# Mutating an antibody Fv against a dioxygenase ferredoxin

An aspartate on a strand of the target, just past a short loop, stood out at this site: tyrosines, a lysine and an arginine from the antibody all converged on it. The target was the ferredoxin subunit of 3-phenylpropionate/cinnamic acid dioxygenase from Acidimicrobiaceae. All structures and binding effects here were computed, and none was measured.

Target sequence: MERIGVTQDFEESKAVKVDLAGFPVVVVRIDGDLFAIGDTCSHAKYSLAEGEVYPETLEIECWKHGSTFSLRDGHPTCFPATKAVPVFVVTERDGEVFLEAQPGKSTEDTRGRGESWRS

Starting Fv: VH: QVQLVQSGAEVKKPGSSVKVSCKASGGTFDDYKISWVRQAPGQGLEYLGYIRPASGVANYNEKFKGRVTITADKSTSTAYMELSSLRSEDTAVYYCARRSLARSPGSKRDEVWGQGTMVTVSS VL: DVVMTQSPLSLPVTLGQPASISCRSSQSLLTSSGTNFLNWFQQRPGQSPRRLIYKASIRDSGVPDRFSGSGSGTDFTLKISRVEAEDVGVYYCMQDLLTQRTFGQGTKLEIK

The two are predicted to dock like this:
Amino acid sequence: MERIGVTQDFEESKAVKVDLAGFPVVVVRIDGDLFAIGDTCSHAKYSLAEGEVYPETLEIECWKHGSTFSLRDGHPTCFPATKAVPVFVVTERDGEVFLEAQPGKSTEDTRGRGESWRS
Amino acid sequence: QVQLVQSGAEVKKPGSSVKVSCKASGGTFDDYKISWVRQAPGQGLEYLGYIRPASGVANYNEKFKGRVTITADKSTSTAYMELSSLRSEDTAVYYCARRSLARSPGSKRDEVWGQGTMVTVSS
Amino acid sequence: DVVMTQSPLSLPVTLGQPASISCRSSQSLLTSSGTNFLNWFQQRPGQSPRRLIYKASIRDSGVPDRFSGSGSGTDFTLKISRVEAEDVGVYYCMQDLLTQRTFGQGTKLEIK
């Protein structure tokens, strides 16, 4: 678990790119809740933090090729992307924001199920 | 239409634990999140936390840190809230509430509440 | 924690007359995009809460148009243009700007 900032750093509907031990993660606040997924688009390797956030559907778009990813579970929601990005645990307490990999998930744990990402 | 059906009323002794269930029926379970709110007799509403069933990510009200555990079982479409080290002031009705995804951009996200579970803590 | 303060806490109203409930937050609920993250809930006697208004002014599905929300920043108002017997209950404001959601104390609406 790593402190990635303070509450004020994560404005509503604004994507923020952060680092978790060398792994890029995009963090988005929607309706007050924080979501965190891998920042690297699984199709074109572009930063998702540079893309558009869709608050109503909880999606973020890769600006390069228009693929959208669910902020809930990291799965692509339209082509051309076909592989999920990893999901991270983000928590907010006492005005501070913390990030960690999802429990029991690792690069090796996720590869055998058709997902791919690395730390 | 999604309905949330909660487990029945419970009477507990101080120092014990309670686990309240919240089963979704008539719709999707893991669409967005399940939140937990309580209401002591004659009092207002108090937020406990939430879970996102799709990822298993949970978040808690700091007031209850260490005493509340919120979990979900996707195979049974059921969320759980467990409160440990019960005190008399934990006597309350405990509600679950579900917020779903919008069906399209610009449409509303639905919010549905369970019927409530009375938990009474007495010696 | 963001503190939500409602007034009045008790609101007797004559049937058919307007009612107004105030909610203040200890910090602004307004985002840079112009959205206010303030909700209003109704709890009828013996029932679960029901969301009436979200984003300060948007009525939820099935909510009668006699209910309206207004305000921005730290000051918000719920109005009922003509109170009906079914409107009896307790009304709560709630902020969802932050993951640590907080409610106001509640305003009990009664018919005189």
């Amino acid at each position: 678990m790593e402190r990635i900032g303070v509450t004020q750093d994560f404005e509503e509907s604004k994507a923020v790119k952060v680092d978790l031990a060398g792994f890029p993660v995009v963090v988005v606040r929607i309706d007050g809740d924080l979501f965190a997924i891998g920042d690297t688009c699984s199709h074109a390797k572009y930063s998702l933090a540079e893309g558009e956030v869709y608050p109503e559907t909880l999606e973020i778009e890769c600006w390069k090729h228009g693929s959208t990813f669910s902020l809930r579970d990291g799965h692509p929601t339209c082509f051309p992307a076909t592989k999920a990005v990893p999901v991270f645990v983000v928590t907010e307490r006492d005005g501070e924001v913390f990030l960690e990999a999802q429990p029991g998930k690792s690069t090796e744990d996720t590869r055998g199920r058709g997902e791919s990402w690395r730390s | 239409q999604v309905q949330l059906v909660q487990s029945g009323a419970e009477v507990k002794k101080p120092g014990s634990s309670v686990k309240v269930s919240c089963k979704a029926s008539g719709g999707t379970f893991d669409d967005y999140k399940i939140s937990w709110v309580r209401q002591a007799p004659g009092q207002g509403l108090e937020y406990l936390g939430y879970i996102r069933p799709a990822s298993g990510v949970a978040n808690y009200n700091e007031k209850f840190k260490g005493r509340v555990t919120i979990t979900a079982d996707k195979s049974t479409s059921t969320a759980y809230m467990e409160l440990s080290s019960l005190r008399s002031e934990d006597t309350a009705v405990y509600y679950c509430a579900r917020r779903s995804l919008a069906r399209s951009p610009g449409s509303k996200r639905d919010e549905v509440w369970g019927q409530g579970t009375m938990v009474t803590v007495s010696s | 924690d963001v503190v939500m303060t409602q007034s009045p806490l008790s609101l007797p109203v004559t049937l058919g007359q307007p009612a107004s409930i105030s909610c203040r937050s200890s910090q602004s609920l307004l985002t840079s995009s112009g959205t206010n993250f303030l909700n209003w809930f109704q709890q009828r006697p013996g029932q679960s809460p029901r969301r009436l208004i979200y984003k300060a002014s948007i009525r939820d599905s099935g909510v009668p148009d006699r209910f309206s929300g207004s305000g921005s920043g730290t000051d918000f108002t719920l109005k009922i243009s003509r109170v009906e017997a079914e409107d009896v209950g307790v009304y709560y404001c709630m902020q969802d700007l932050l993951t640590q959601r907080t409610f106001g104390q509640g305003t009990k609406l009664e018919i005189k």

HC and LC denote the binder's heavy and light chains, each numbered sequentially. The parent was the best design at the time of each trial.

## Trial 1: HC Arg52→Val

HC Arg52, in CDR-H2, hydrogen-bonded to the backbone of target Leu34 and lay against target Phe35. According to the model, valine likely had little effect on binding, and the parent was kept. Valine and HC Ala54 settled against target Arg72, perhaps offsetting the loss of the arginine's contacts and of those between HC Ala102 and target Glu56.

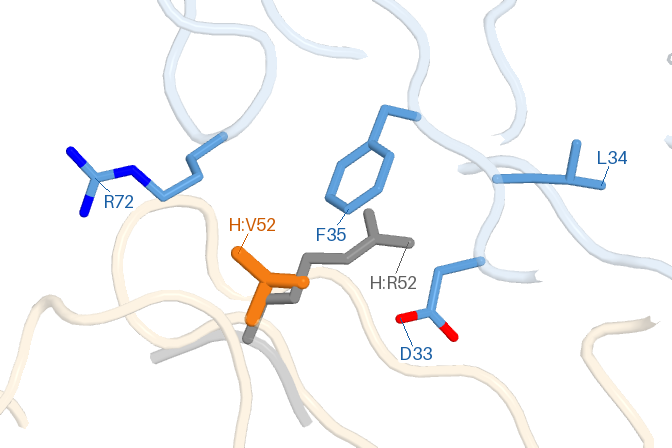
HC Arg52→Val, with the old side chain gray, the new one orange, and target Asp33, Leu34, Phe35 and Arg72 blue. Each close-up shows one of several predicted models, with close polar atoms joined by dashes; some don't hold up in repeat predictions, and the text doesn't count them.

## Trial 2: HC Asp31→Ser

HC Asp31, in CDR-H1, hydrogen-bonded through its backbone to target Arg72. The serine variant was expected to bind more weakly than the parent and was dropped. It could not be placed reliably on the target, so lost attraction to the arginine remained only a guess.

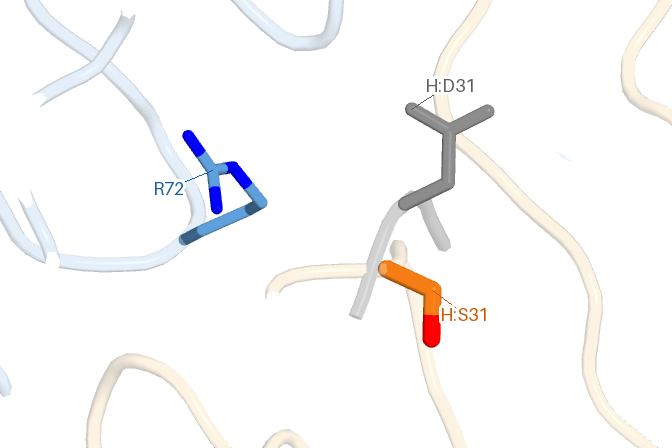
HC Asp31→Ser, shown with target Arg72.

## Trial 3: HC Arg109→Pro

HC Arg109, in CDR-H3, formed a salt bridge with target Asp31 and hydrogen-bonded to the backbone of target Pro55 and Glu56. Proline was predicted to reduce affinity sharply and was rejected. No dependable pose emerged. Proline lacks arginine's charge and hydrogen-bond donors, and may also have distorted the loop.

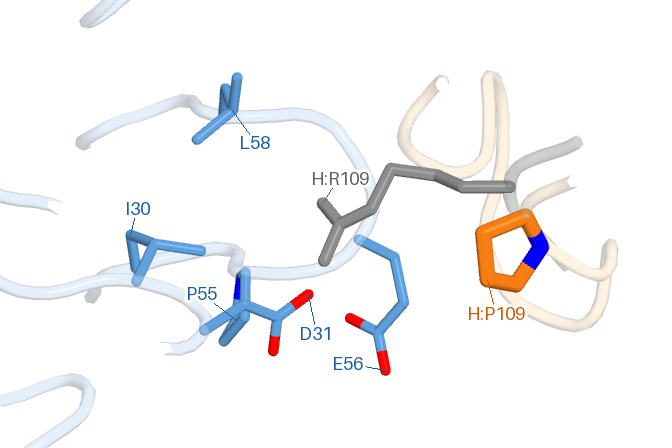
HC Arg109→Pro, shown with target Asp31, Pro55 and Glu56.

## Trial 4: LC Leu97→Gln

LC Leu97, in CDR-L3, only grazed target Arg29 and Gly32. With glutamine, the modelled Fv bound more avidly and became the new parent. Glutamine remained equally peripheral, but nearby LC Thr99 gained packing against target Leu34 and a backbone hydrogen bond to target Glu92. A polar residue may have suited the loop better, although the same gains had appeared in trial 1 without net benefit.

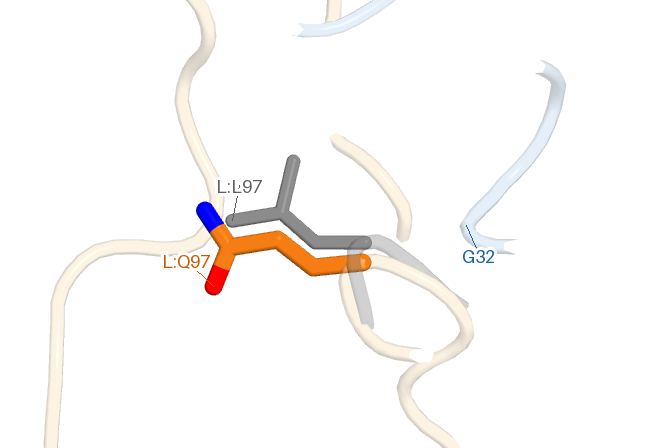
LC Leu97→Gln beside target Gly32.

## Trial 5: LC Phe37→Tyr

LC Phe37, in CDR-L1, rested against target Glu12 and Asp31. With tyrosine, predicted affinity fell steeply, and phenylalanine stayed. The complex was too uncertain to interpret, though the added hydroxyl may have been poorly accommodated.

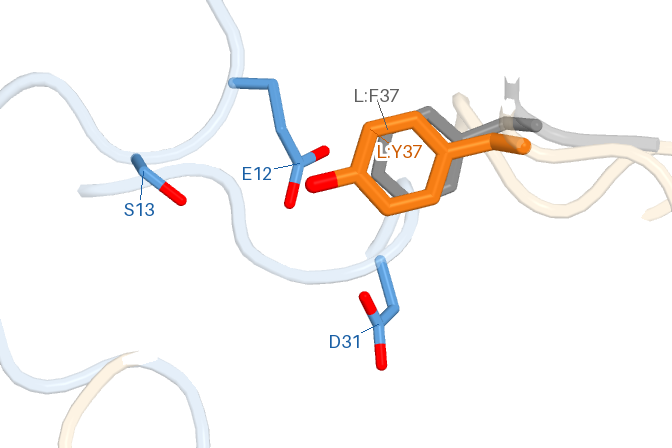
LC Phe37→Tyr laid onto the parent's pose, with target Glu12, Ser13 and Asp31.

## Trial 6: HC Arg103→Lys/LC Ser33→Asn

Neither HC Arg103, in CDR-H3, nor LC Ser33, in CDR-L1, touched the target consistently. The model indicated that the pair likely enhanced binding, and both mutations were carried forward. The lysine made no lasting contact, while the asparagine just reached target Ser13. These contacts did not explain the gain, and neither mutation could be credited alone.

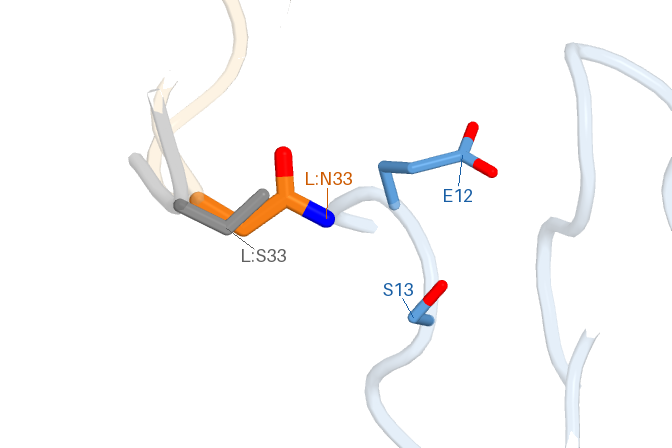
LC Ser33→Asn near target Glu12 and Ser13.

## Trial 7: HC Arg52→Leu/LC Gln97→Leu

HC Arg52 still engaged target Leu34 and Phe35, while LC Gln97 skirted target Arg29 and Gly32. The double variant was expected to bind far more weakly than the parent and was discarded. HC Leu52 kept the packing against target Phe35 but lost the hydrogen bond, and HC Tyr32 let go of target Asp33 and Phe35. Both these losses and the reversal of trial 4 plausibly contributed.

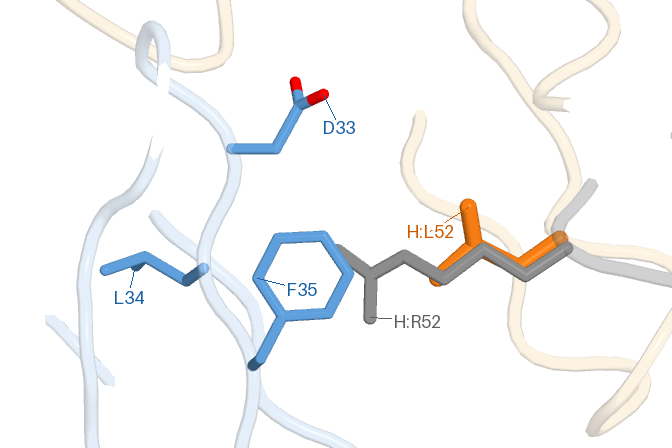
HC Arg52→Leu with target Asp33, Leu34 and Phe35.

## Trial 8: HC Val57→Ile

HC Val57, in CDR-H2, lightly brushed target Val87, Phe88, Val89 and Gln102. Isoleucine was predicted to roughly preserve affinity, so the parent stood. It packed more closely against target Val89 and Gln102, but this extra contact apparently mattered little.

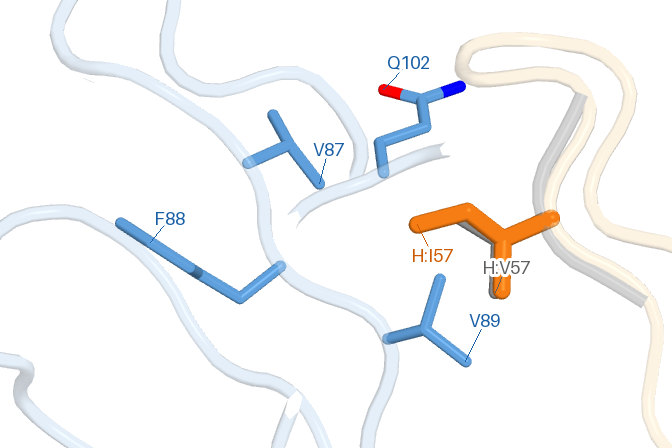
HC Val57→Ile with target Val87, Phe88, Val89 and Gln102.

## Trial 9: LC Asp96→Thr

LC Asp96, in CDR-L3, shared a backbone-to-backbone hydrogen bond with target Gly32. The threonine variant was computed to bind less avidly than the parent and was set aside. That bond survived, and HC Arg99 even gained a salt bridge to target Asp31, leaving the decline unexplained by the contacts.

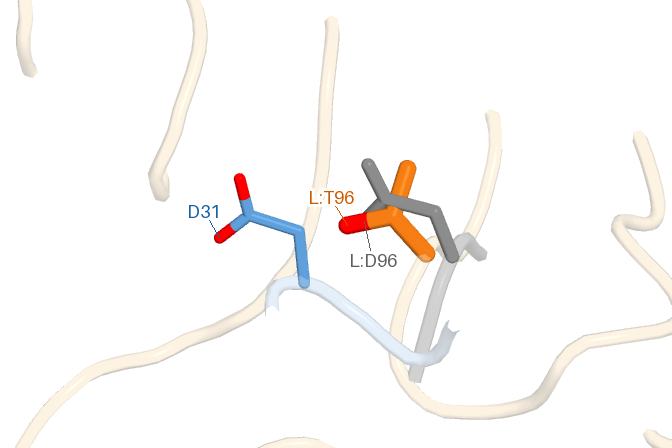
LC Asp96→Thr near target Asp31.

## Trial 10: LC Lys55→Asn

LC Lys55, in CDR-L2, made only glancing contact with target Asp31. With asparagine, predicted affinity decreased, and lysine was retained. The shorter, neutral side chain had no persistent contact and probably gave up some attraction to this acidic loop.

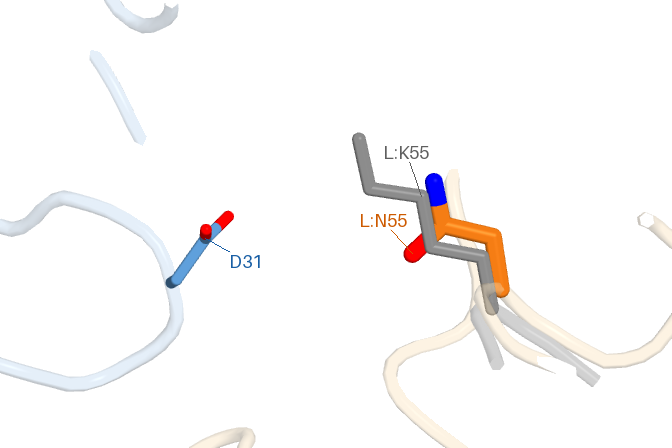
LC Lys55→Asn, shown with target Asp31.

## Trial 11: LC Phe37→Trp

LC Phe37 still lay against target Glu12 and Asp31. By the model's account, tryptophan likely left binding about the same, and it was not adopted. The indole kept both contacts, while HC Lys33 and HC Arg109 gained packing against target Asp33 and Asp31, respectively. Size alone therefore seemed an unlikely explanation for the tyrosine result.

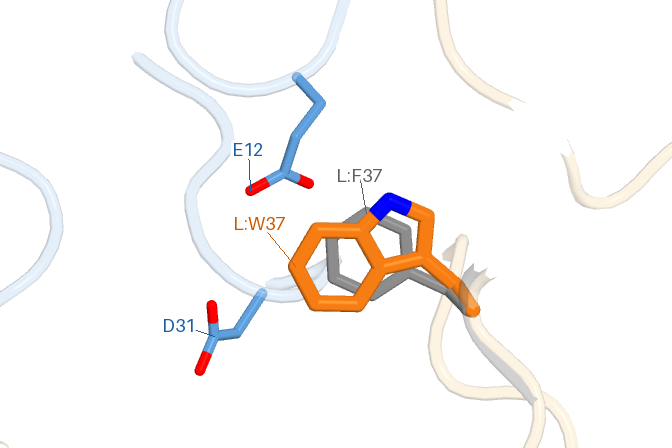
LC Phe37→Trp with target Glu12 and Asp31.

## Trial 12: LC Thr31→Val/LC Leu98→Thr

LC Thr31, in CDR-L1, leaned on target Glu12, and LC Leu98, in CDR-L3, on target Glu92. The variant was expected to bind more weakly than the parent and was dropped. Valine kept its contact, whereas the new threonine only skimmed target Thr7, Arg29, Gly32 and Glu92. Lost leucine packing may have outweighed new polar contacts elsewhere, but the mutations were not tested separately.

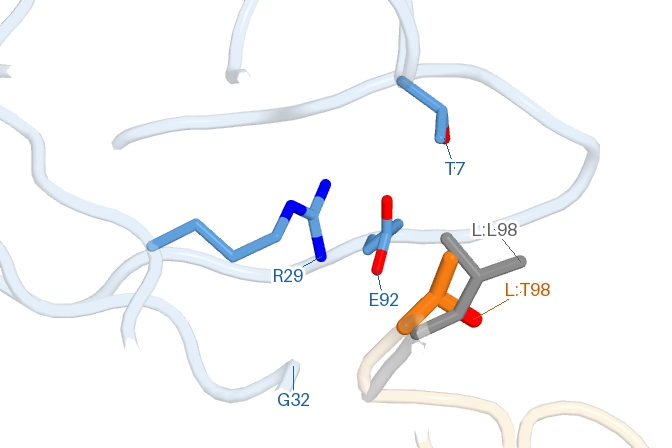
LC Leu98→Thr with target Thr7, Arg29, Gly32 and Glu92.

## Trial 13: HC Pro105→Tyr

HC Pro105, in CDR-H3, scarcely reached target Glu56. Tyrosine was predicted to leave affinity near the parent's, and proline stayed. The new ring found no stable partner, suggesting a peripheral position. A salt bridge appeared between HC Glu62 and target Arg93 without evident benefit.

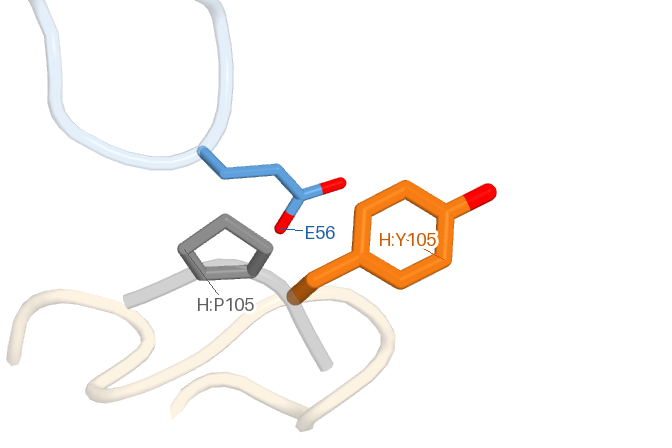
HC Pro105→Tyr near target Glu56.

## Trial 14: HC Asp30→Trp

HC Asp30, in CDR-H1, made a backbone hydrogen bond to target Arg72. With tryptophan, the modelled Fv bound less avidly than the parent and was rejected. The bond disappeared and nothing replaced it. The bulky ring may have shifted the backbone, or the missing charge may have weakened attraction to the arginine.

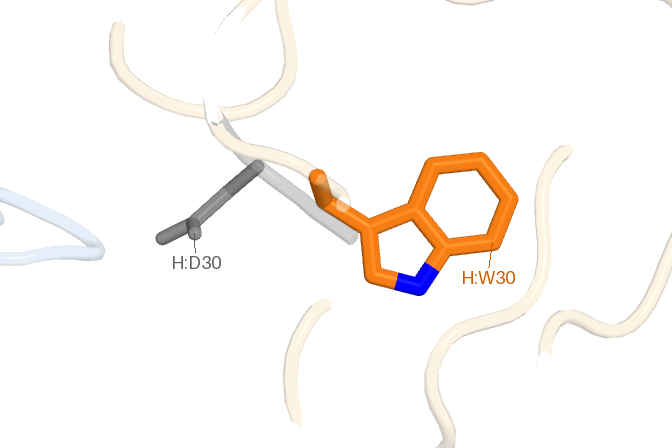
HC Asp30→Trp, with no target residue close enough to draw.

## Trial 15: LC Phe37→Arg/LC Thr99→Trp

LC Phe37 contacted target Glu12 and Asp31. LC Thr99, in CDR-L3, hydrogen-bonded to target Gly32 and Glu92 and nestled against target Asp33, Leu34 and Glu92. With both replaced, computed affinity decreased, and the parent was kept.

The arginine formed a salt bridge with target Asp31 but lost target Glu12. The tryptophan held target Gly32 and Asp33, but lost target Leu34 and engaged target Glu92 only by a hydrogen bond to its backbone. Lost packing at either position could have been responsible.

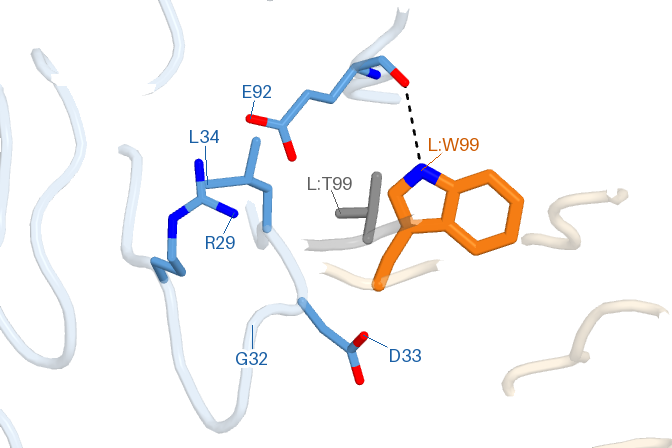
LC Thr99→Trp with target Gly32, Asp33, Leu34 and Glu92.

## Trial 16: HC Arg99→His

HC Arg99, in CDR-H3, had formed a salt bridge with target Asp31 in the starting design but only grazed it in the parent. The model suggested that histidine likely diminished binding, so arginine stayed. Histidine made no sustained contact, and HC Tyr32 again lost target Asp33 and Phe35. Both the reduced positive charge and that rearrangement may have contributed.

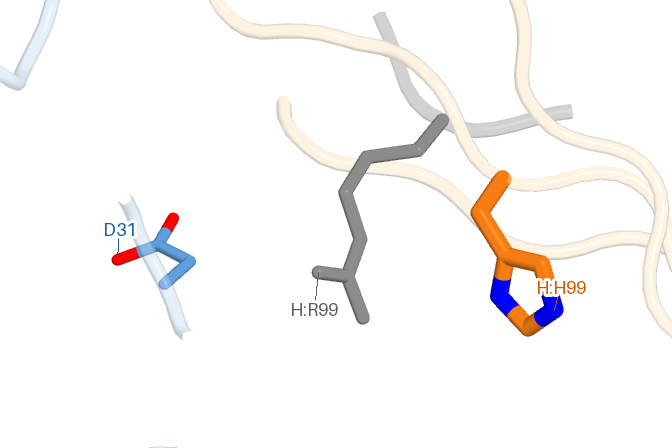
HC Arg99→His, shown with target Asp31.

## The resulting design

The best design was the parent from trial 6, carrying HC Arg103→Lys/LC Ser33→Asn/LC Leu97→Gln. It was predicted to bind far better than the starting Fv, and its interface was modelled with moderate confidence.

Final Fv: VH: QVQLVQSGAEVKKPGSSVKVSCKASGGTFDDYKISWVRQAPGQGLEYLGYIRPASGVANYNEKFKGRVTITADKSTSTAYMELSSLRSEDTAVYYCARRSLAKSPGSKRDEVWGQGTMVTVSS VL: DVVMTQSPLSLPVTLGQPASISCRSSQSLLTSNGTNFLNWFQQRPGQSPRRLIYKASIRDSGVPDRFSGSGSGTDFTLKISRVEAEDVGVYYCMQDQLTQRTFGQGTKLEIK

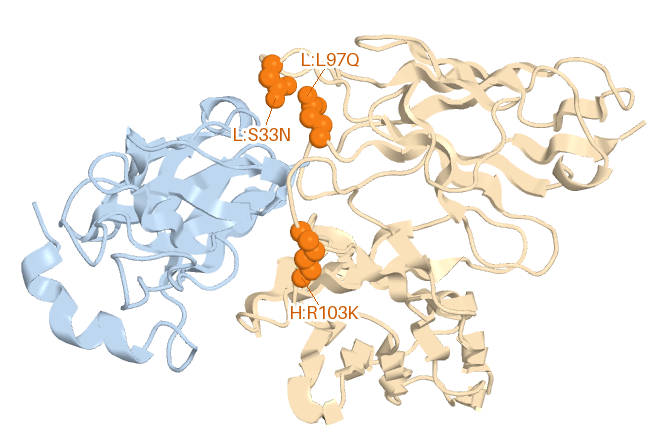
The whole final complex, with the target pale blue, the binder pale orange and the side chains that differ from the start as orange spheres.

## What the target wanted from a binder

The predictions favored positive charge around target Asp31 and Asp33. HC Arg109 paired with the former, with HC Arg99 and LC Lys55 nearby, and replacing any of them lowered predicted affinity. HC Lys33, HC Tyr32, HC Tyr50 and LC Arg101 surrounded the latter, although they were never mutated.

The models also favored aspartates at HC 30 and 31 near target Arg72, and phenylalanine or tryptophan at LC 37. In CDR-L3, which lay along target Gly32 and Glu92, they preferred aspartate at LC 96 and polar glutamine at LC 97. Support for LC Leu98, LC Thr99, LC Asn33 and HC Lys103 came only from paired mutations. Valine at HC 52, isoleucine at HC 57 and tyrosine at HC 105 were tolerated without predicted gain.

The predictions argued most strongly against proline at HC 109, tyrosine at LC 37, and leucines at HC 52 and LC 97 together. They also cautioned against treating a charged side chain as dispensable merely because its contact was faint or ran through the backbone.